Variants of a minibinder against a polyketide cyclase

The target is a polyketide cyclase from Candidatus Lokiarchaeota.

Target sequence: MKTLKESIEINVPPEIIWDWLLHFAENYCEWHPSHIKSYWEKGEPNKVGSILYSEESIKGELLKMKSRLIELSPKKLLRFKTVGSLKLILIRGTFEIETSKNGSIFIATLDFRMGKLLSKIAKKTVCNIIQHMIEEGQNLKMILEKLT

Starting binder sequence: NEGLIRAMESVHSKIDSIMSSPEEAGLLPEEDRRDARQLLRVGKAFIKDVKKGEPNALGKIVYRIFVAVHPALEEMVAAARAAS

The predicted pose of the binder on its target:
Amino acid sequence: MKTLKESIEINVPPEIIWDWLLHFAENYCEWHPSHIKSYWEKGEPNKVGSILYSEESIKGELLKMKSRLIELSPKKLLRFKTVGSLKLILIRGTFEIETSKNGSIFIATLDFRMGKLLSKIAKKTVCNIIQHMIEEGQNLKMILEKLT
Amino acid sequence: NEGLIRAMESVHSKIDSIMSSPEEAGLLPEEDRRDARQLLRVGKAFIKDVKKGEPNALGKIVYRIFVAVHPALEEMVAAARAAS
């Protein structure tokens, strides 16, 4: 298993990040230029068991993903499990919020089912994913710090 | 879709041929055998999804990984045979 984890300090209270994440589907397009649309495909928004659909454009091609919300801890954590065939590679994604001296730390984690051979061969793809996660954190910081 | 399905099936079959041979698969380190078997499962699942008309750019990413893995496995087998 391979875990990619990126974090960034955002100088806002945890409640601000949490509220933004609870409106994930509505906020998705603003978050990153590659984000096209997101919506709760099945179940109620932010209810454990509900399925979130997300769509991105990566190098002009559509990447479509469905994930099930499996854990929600208010102001601390949202955890999703991938559904469909992608779950064989990408197991889950987690958003976490921790307090810091000057605000909050936003943490994004992706857990992959990959060994050493796949990791070596997919090294460029893994690097691109890490850069994408860094960009998402940076963009969120800019968005939220300007809300004040 | 049919072009990607055919290309994916072709390279999946080549990797499957190596992994279905007890002699060739046995020449691979255990960790690499596990990765290759996982990749075969992933490829089978994506081929099935594409055949159902569920297009996704991840299929092209998986195909590119297959194309790289196949010659890597062949190199490992060849090296192990030369060393024995």

All structures and binding outcomes here are computed predictions, not measurements.

Suppose the baseline, the best design so far and for now the starting binder, acquires Leu58 to Met. Which way does predicted binding move?

Result: Probably nowhere. Leu58, in helix 4, rests against the target's Leu63 and Leu86, and the similarly hydrophobic methionine keeps both contacts. The binder's Phe46 also meets Leu86, with no evident benefit. The baseline stays.

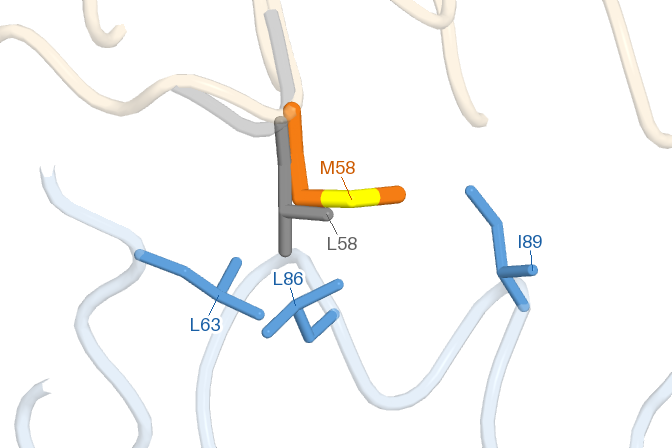
Leu58 to Met, with the old side chain gray, the new one orange, and target residues Leu63, Leu86 and Ile89 blue. In every panel, a dashed line is a polar contact in that particular model; only those that persist from model to model count as bonds in the text.

Claim: the Arg41 to Met variant and the baseline are predicted to bind about equally. True or false?

Result: True. Either side chain at this helix 3 position only grazes the target's Leu88, so the positive charge appears dispensable. The edit is not kept.

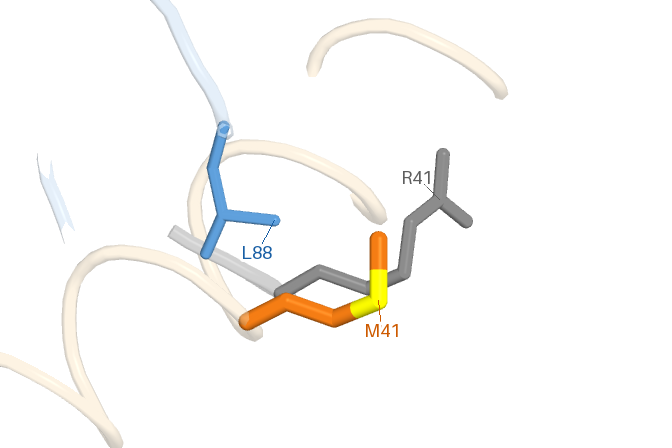
Arg41 to Met beside the target's Leu88.

After Ile65 to Val, how well is the binder expected to bind?

Result: About as well as before. Ile65, in helix 4, lightly touches the target's Leu118, Ile121 and Ala122. The shorter valine loses only the faint contact with Ala122, apparently at little cost. Ile65 stays.

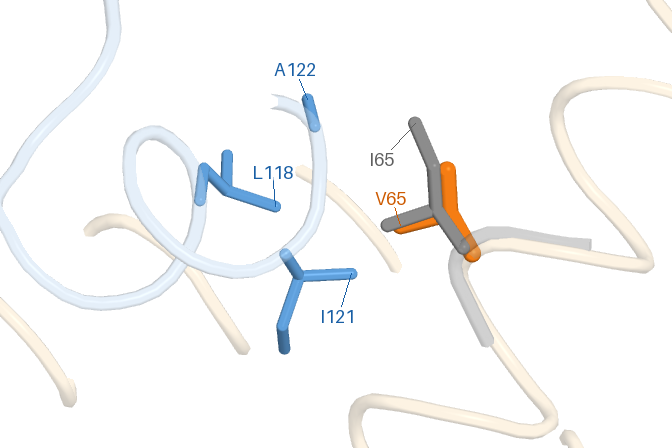
Ile65 to Val with the target's Leu118, Ile121 and Ala122.

Would Val42 to Asp change the predicted binding?

Result: Yes, it weakens. Val42, in helix 3, sits against the target's hydrophobic Leu88 and Ile89. Aspartate keeps Leu88 and forms a salt bridge with the target's Arg113 but loses Ile89, while the binder's Asp35 loses hydrogen bonds to the target backbone at Lys116 and Leu117. The new ion pair probably cannot repay those losses and the cost of placing a charge among nonpolar groups. Val42 stays.

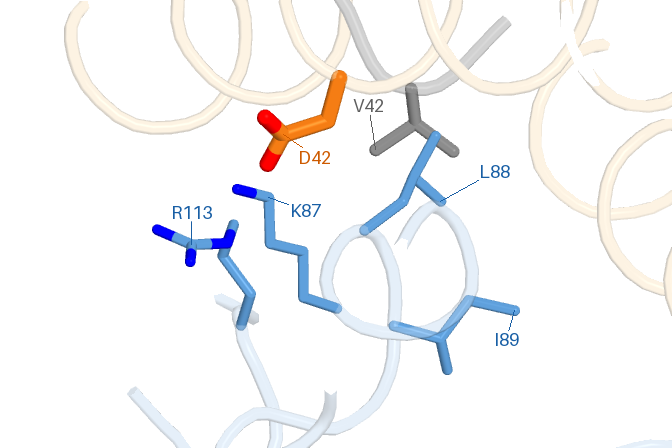
Val42 to Asp with the target's Leu88, Ile89 and Arg113.

If the baseline acquires Ala45 to Asn, which way does modelled binding move?

Result: Downward, most likely. Ala45, in helix 3, brushes the target's Ser85 and Leu88, whereas asparagine brushes only Ser85. A larger polar group may fit poorly here, with no hydrogen bond to the target in return. Ala45 stays.

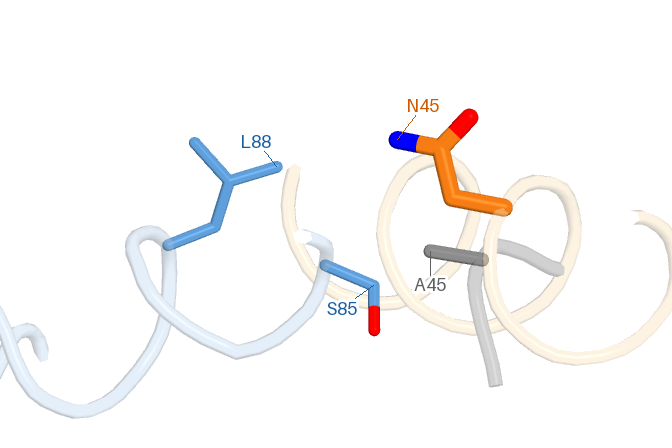
Ala45 to Asn beside the target's Ser85 and Leu88.

Claim: Ile61 to Val leaves predicted binding about level with the baseline. True or false?

Result: True. Ile61, in helix 4, makes only glancing contact with the target's Thr125. Valine keeps that and lightly touches the target's Glu61, so little seems to depend on the missing methyl group. The baseline is unchanged.

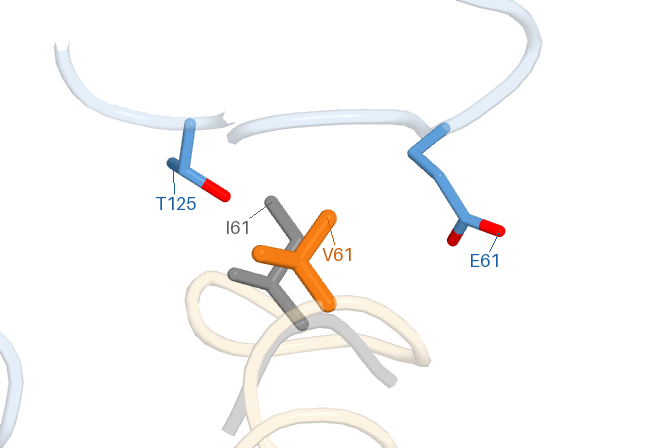
Ile61 to Val with the target's Glu61 and Thr125.

After Phe66 to Met, how well is the binder predicted to bind?

Result: Far better than before, and this variant becomes the baseline. Neither side chain at this helix 4 position has a lasting contact with the target. Elsewhere, the binder's Phe46 gains the target's Leu86, and the binder's Val42 loses the target's Ile89. These contacts do not explain the gain, since Phe46 does the same in the neutral Leu58 to Met variant. Methionine may let the binder's own helices settle more favorably.

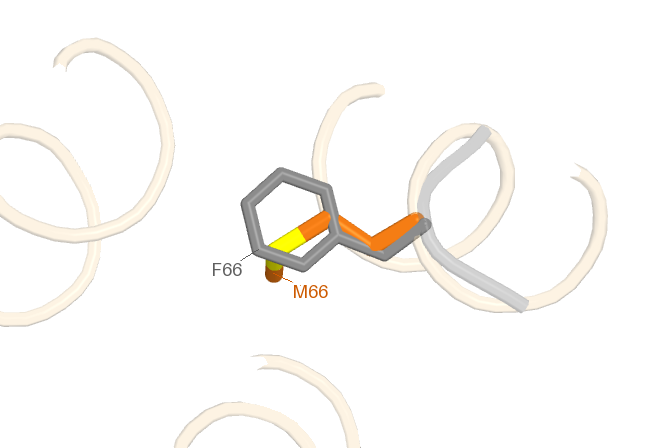
Phe66 to Met, with no target residue near enough to be drawn.

Would Gln38 to Glu make the binder bind any differently from the baseline?

Result: Yes, far more weakly in the prediction. Gln38, in helix 3, hydrogen bonds to the target backbone at Leu88 and lies against the target's Arg113. Glutamate gains a salt bridge with Arg113 but loses the backbone bond, plausibly because it lacks the amide's hydrogen donor. The binder's Asp35 also loses bonds to the target backbone at Gly115 and Leu118, and the binder's Arg41 comes close to the like-charged Arg113. Gln38 stays.

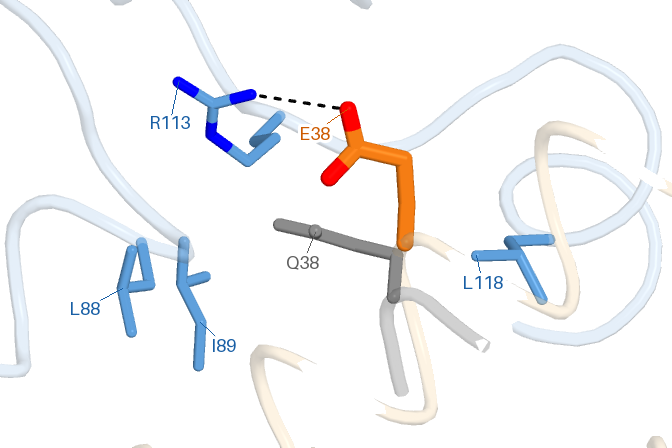
Gln38 to Glu with the target's Leu88, Ile89, Arg113 and Leu118.

Suppose the baseline acquires Ala68 to Gly. Which way does predicted binding move?

Result: Upward, and the edit is carried forward. Ala68, in helix 4, presses against the target's Ile121, which glycine hardly touches. Less contact does not by itself explain a gain, and glycine usually destabilizes a helix. One possibility is that removing the methyl group relieves crowding against Ile121.

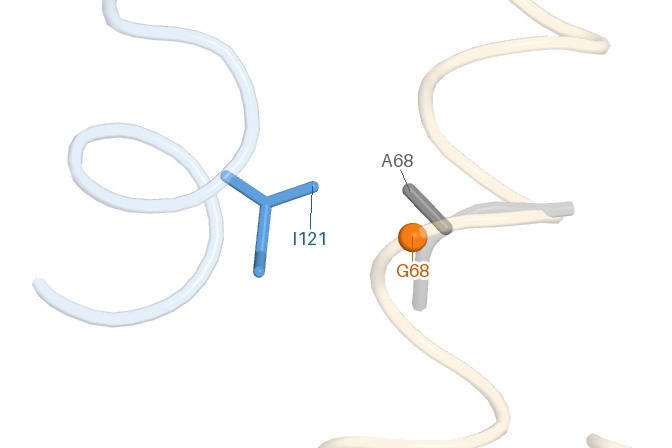
Ala68 to Gly beside the target's Ile121.

Claim: the Glu54 to Phe variant and the baseline have about equal predicted affinity. True or false?

Result: True. Glu54, in a binder loop, just reaches the target's Lys64, and phenylalanine finds no lasting partner. Contacts made by the binder's Glu31, Asp32, Asp35 and Gln38 rearrange, with no apparent net effect. The edit is not kept.

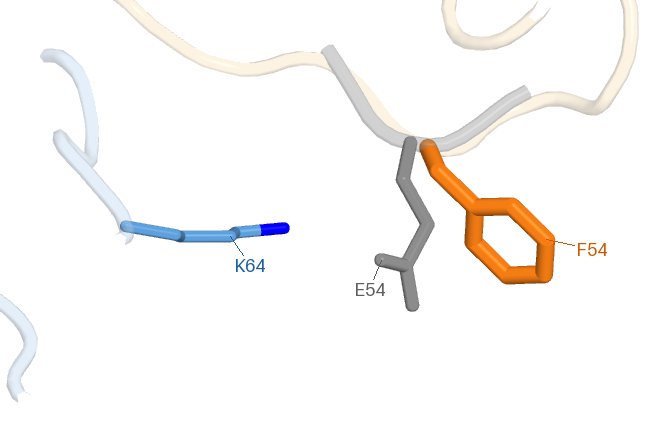
Glu54 to Phe with the target's Lys64.

After Glu31 to Asp, how well is the binder expected to bind?

Result: About as well as before. In the baseline, Glu31 of helix 3 lies against the target's Lys116 and hydrogen bonds to its backbone. The shorter aspartate gives up both interactions, which suggests that they contribute little. Glu31 stays.

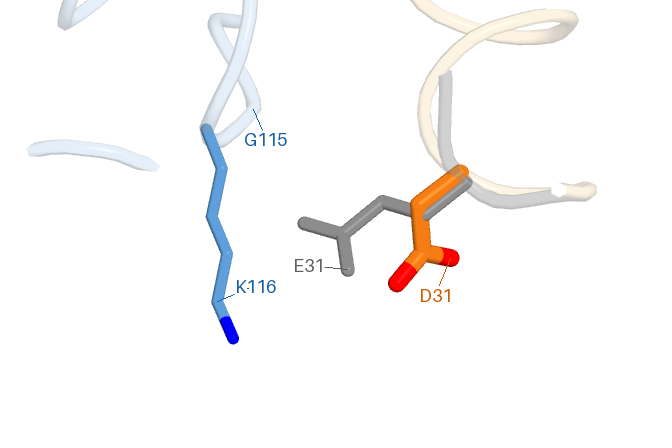
Glu31 to Asp with the target's Gly115 and Lys116.

Would Asp32 to Asn alter the computed binding?

Result: No, essentially not. Both side chains rest on the target's Leu117 from helix 3. They are nearly the same shape, and a contact with leucine presumably has no need of charge. The baseline stands.

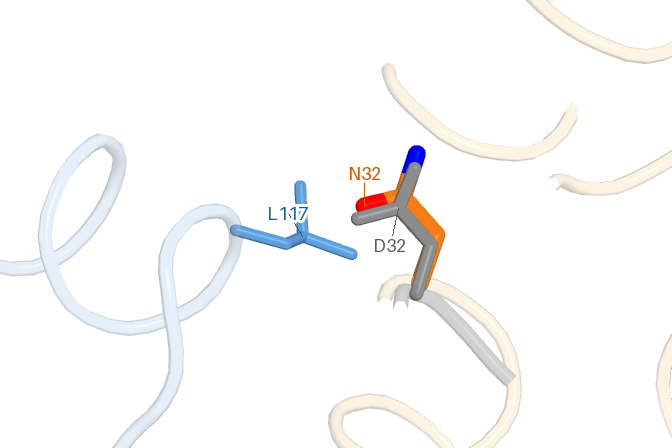
Asp32 to Asn beside the target's Leu117.

If the baseline acquires Ala45 to Gln, where does predicted binding go?

Result: Downward. Glutamine makes fuller contact with the target's Ser85 than alanine does, but loses the light touch on the target's Leu88. Together with the asparagine variant, this suggests that larger polar side chains suit the position poorly, even when they add contact. Ala45 stays.

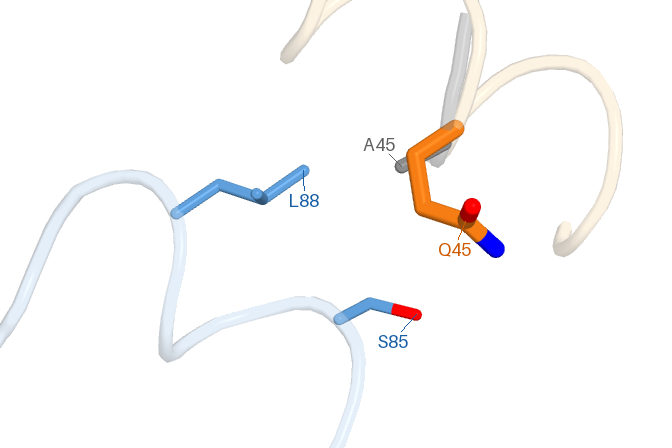
Ala45 to Gln beside the target's Ser85 and Leu88.

Claim: Glu54 to Ala leaves modelled binding about where it is. True or false?

Result: True. Alanine drops the faint contact with the target's Lys64, while helix 3 gains some contacts and loses others. Since charged, aromatic and small residues all fare alike, this loop position seems tolerant. The baseline is unchanged.

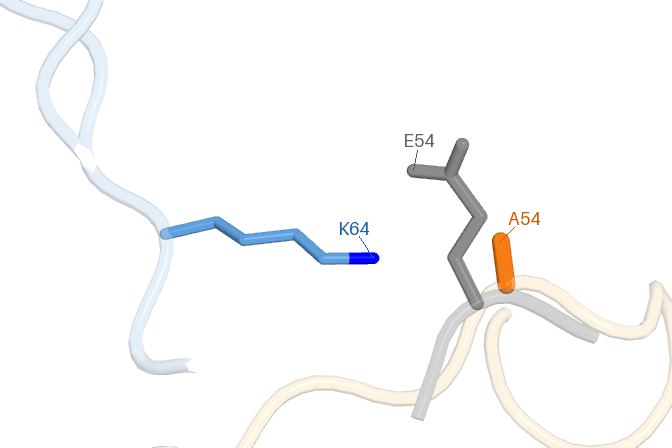
Glu54 to Ala with the target's Lys64.

After Leu73 to Glu, how well is the binder predicted to bind?

Result: Far less well. Leu73, in helix 4, only skims the target's Leu117. The variant cannot be placed reliably on the target, so its contacts are unknown. A charge here may disrupt the binder's own hydrophobic packing or sit badly near Leu117. Leu73 stays.

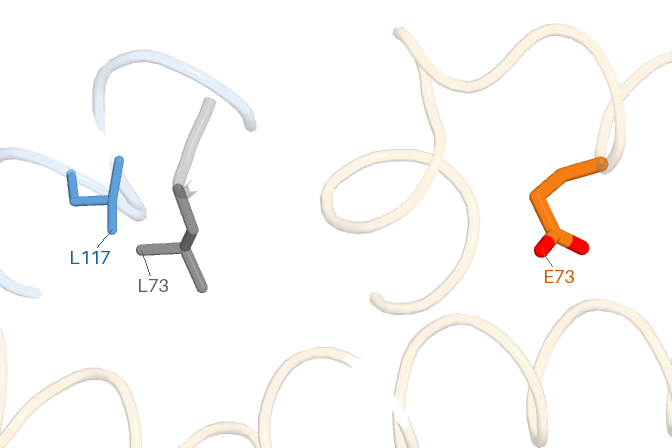
Leu73 to Glu near the target's Leu117, with the variant laid onto the earlier design's pose.

Would Asp35 to Trp make any difference to predicted binding?

Result: Yes, it becomes far weaker. Asp35, in helix 3, hydrogen bonds to the target backbone from Gly115 through Leu118, where a loop enters a helix. Such sites expose backbone NH groups that suit a carboxylate. Tryptophan loses those bonds, and the binder shifts on the target. The new side chain touches the target's Leu88, Arg113, Leu117 and Leu118 and bonds to the Leu88 backbone, but this apparently cannot compensate. Asp35 stays.

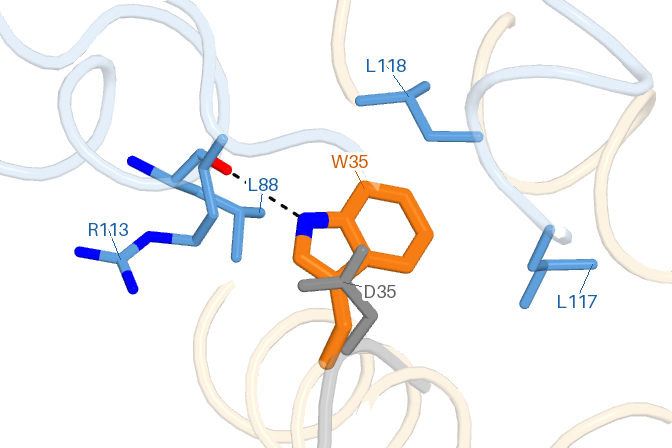
Asp35 to Trp with the target's Leu88, Arg113, Leu117 and Leu118, the old binder laid onto the new pose.

Suppose the baseline acquires Asp49 to Pro. Which way does computed binding move?

Result: Steeply downward. Asp49 hydrogen bonds to the target's Ser85, while proline makes no lasting contact, and the binder's Phe46 also leaves the target's Leu86. Proline lacks a backbone NH and may distort helix 3, so the cost could go beyond the lost bond. Asp49 stays.

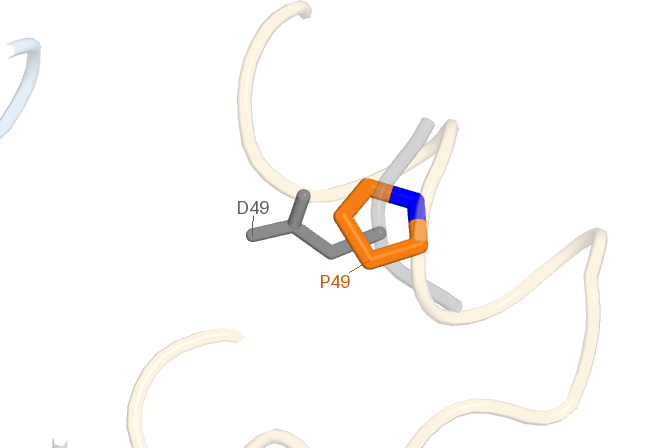
Asp49 to Pro, with the old binder laid onto the new pose and no target residue near enough to be drawn.

Claim: the Asn56 to Ile variant and the baseline are predicted to bind about equally. True or false?

Result: False; the variant is predicted to bind better and becomes the baseline. Asn56, in helix 4, hydrogen bonds to the target backbone at Lys64, whereas isoleucine merely grazes the target's Glu61. The backbone bond between the binder's Ala57 and the target's Leu62 also goes, but the binder's Pro55 now settles against Leu62 and Lys64. That new packing may outweigh the lost hydrogen bonds.

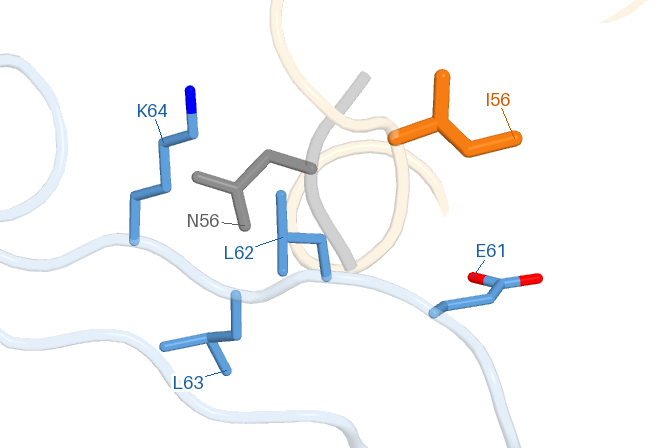
Asn56 to Ile with the target's Glu61, Leu62, Leu63 and Lys64.

After Asp35 to Thr, how well is the binder expected to bind?

Result: Far less well, so the edit is dropped. In this baseline, Asp35 bonds to the target backbone at Gly115, Leu117 and Leu118. The threonine variant yields no dependable model of the complex. With both a small and a bulky replacement faring badly, the missing carboxylate is the likely cause.

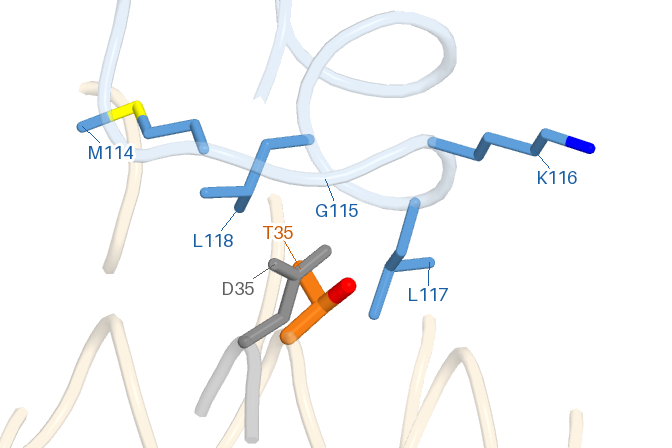
Asp35 to Thr with target residues Met114 through Leu118.

The best design overall carries Phe66 to Met, Ala68 to Gly and Asn56 to Ile, and is predicted to bind far better than the starting binder.

Final binder sequence: NEGLIRAMESVHSKIDSIMSSPEEAGLLPEEDRRDARQLLRVGKAFIKDVKKGEPIALGKIVYRIMVGVHPALEEMVAAARAAS

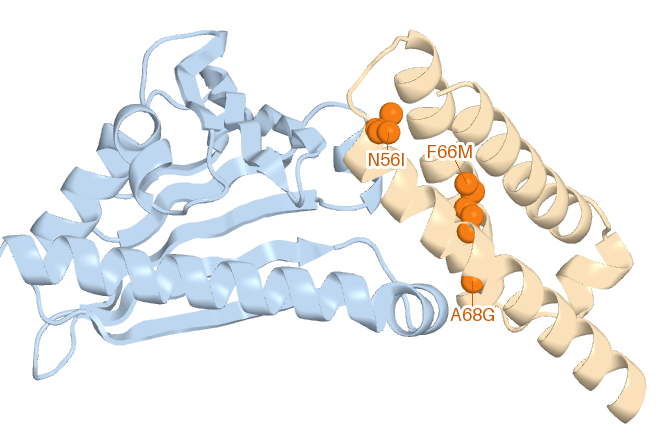
The final complex, with the target pale blue, the binder pale orange, and side chains that differ from the start as orange spheres.

Against this target, the predictions favor precise hydrogen bonding from binder helix 3: aspartate at 35 for the target backbone around Gly115 to Leu118, a glutamine amide at 38 for the backbone of Leu88, and a helix-compatible partner for Ser85 at 49. Hydrophobic contacts accompany these, with the binder's Leu39, Val42, Phe46, Leu58, Ile65 and Val69 covering the target's Leu63, Leu86, Leu88, Leu118, Ile121 and Ala122. The binder's Pro55 and Lys60 meet the target strand, the lysine pairing with Glu61.

The predictions also favor methionine at binder position 66, glycine at 68 and isoleucine at 56, although these touch the target little or not at all. They disfavor replacing Asp35, introducing a negative charge at 38, 42 or 73, putting a larger polar residue at 45, and placing proline at 49.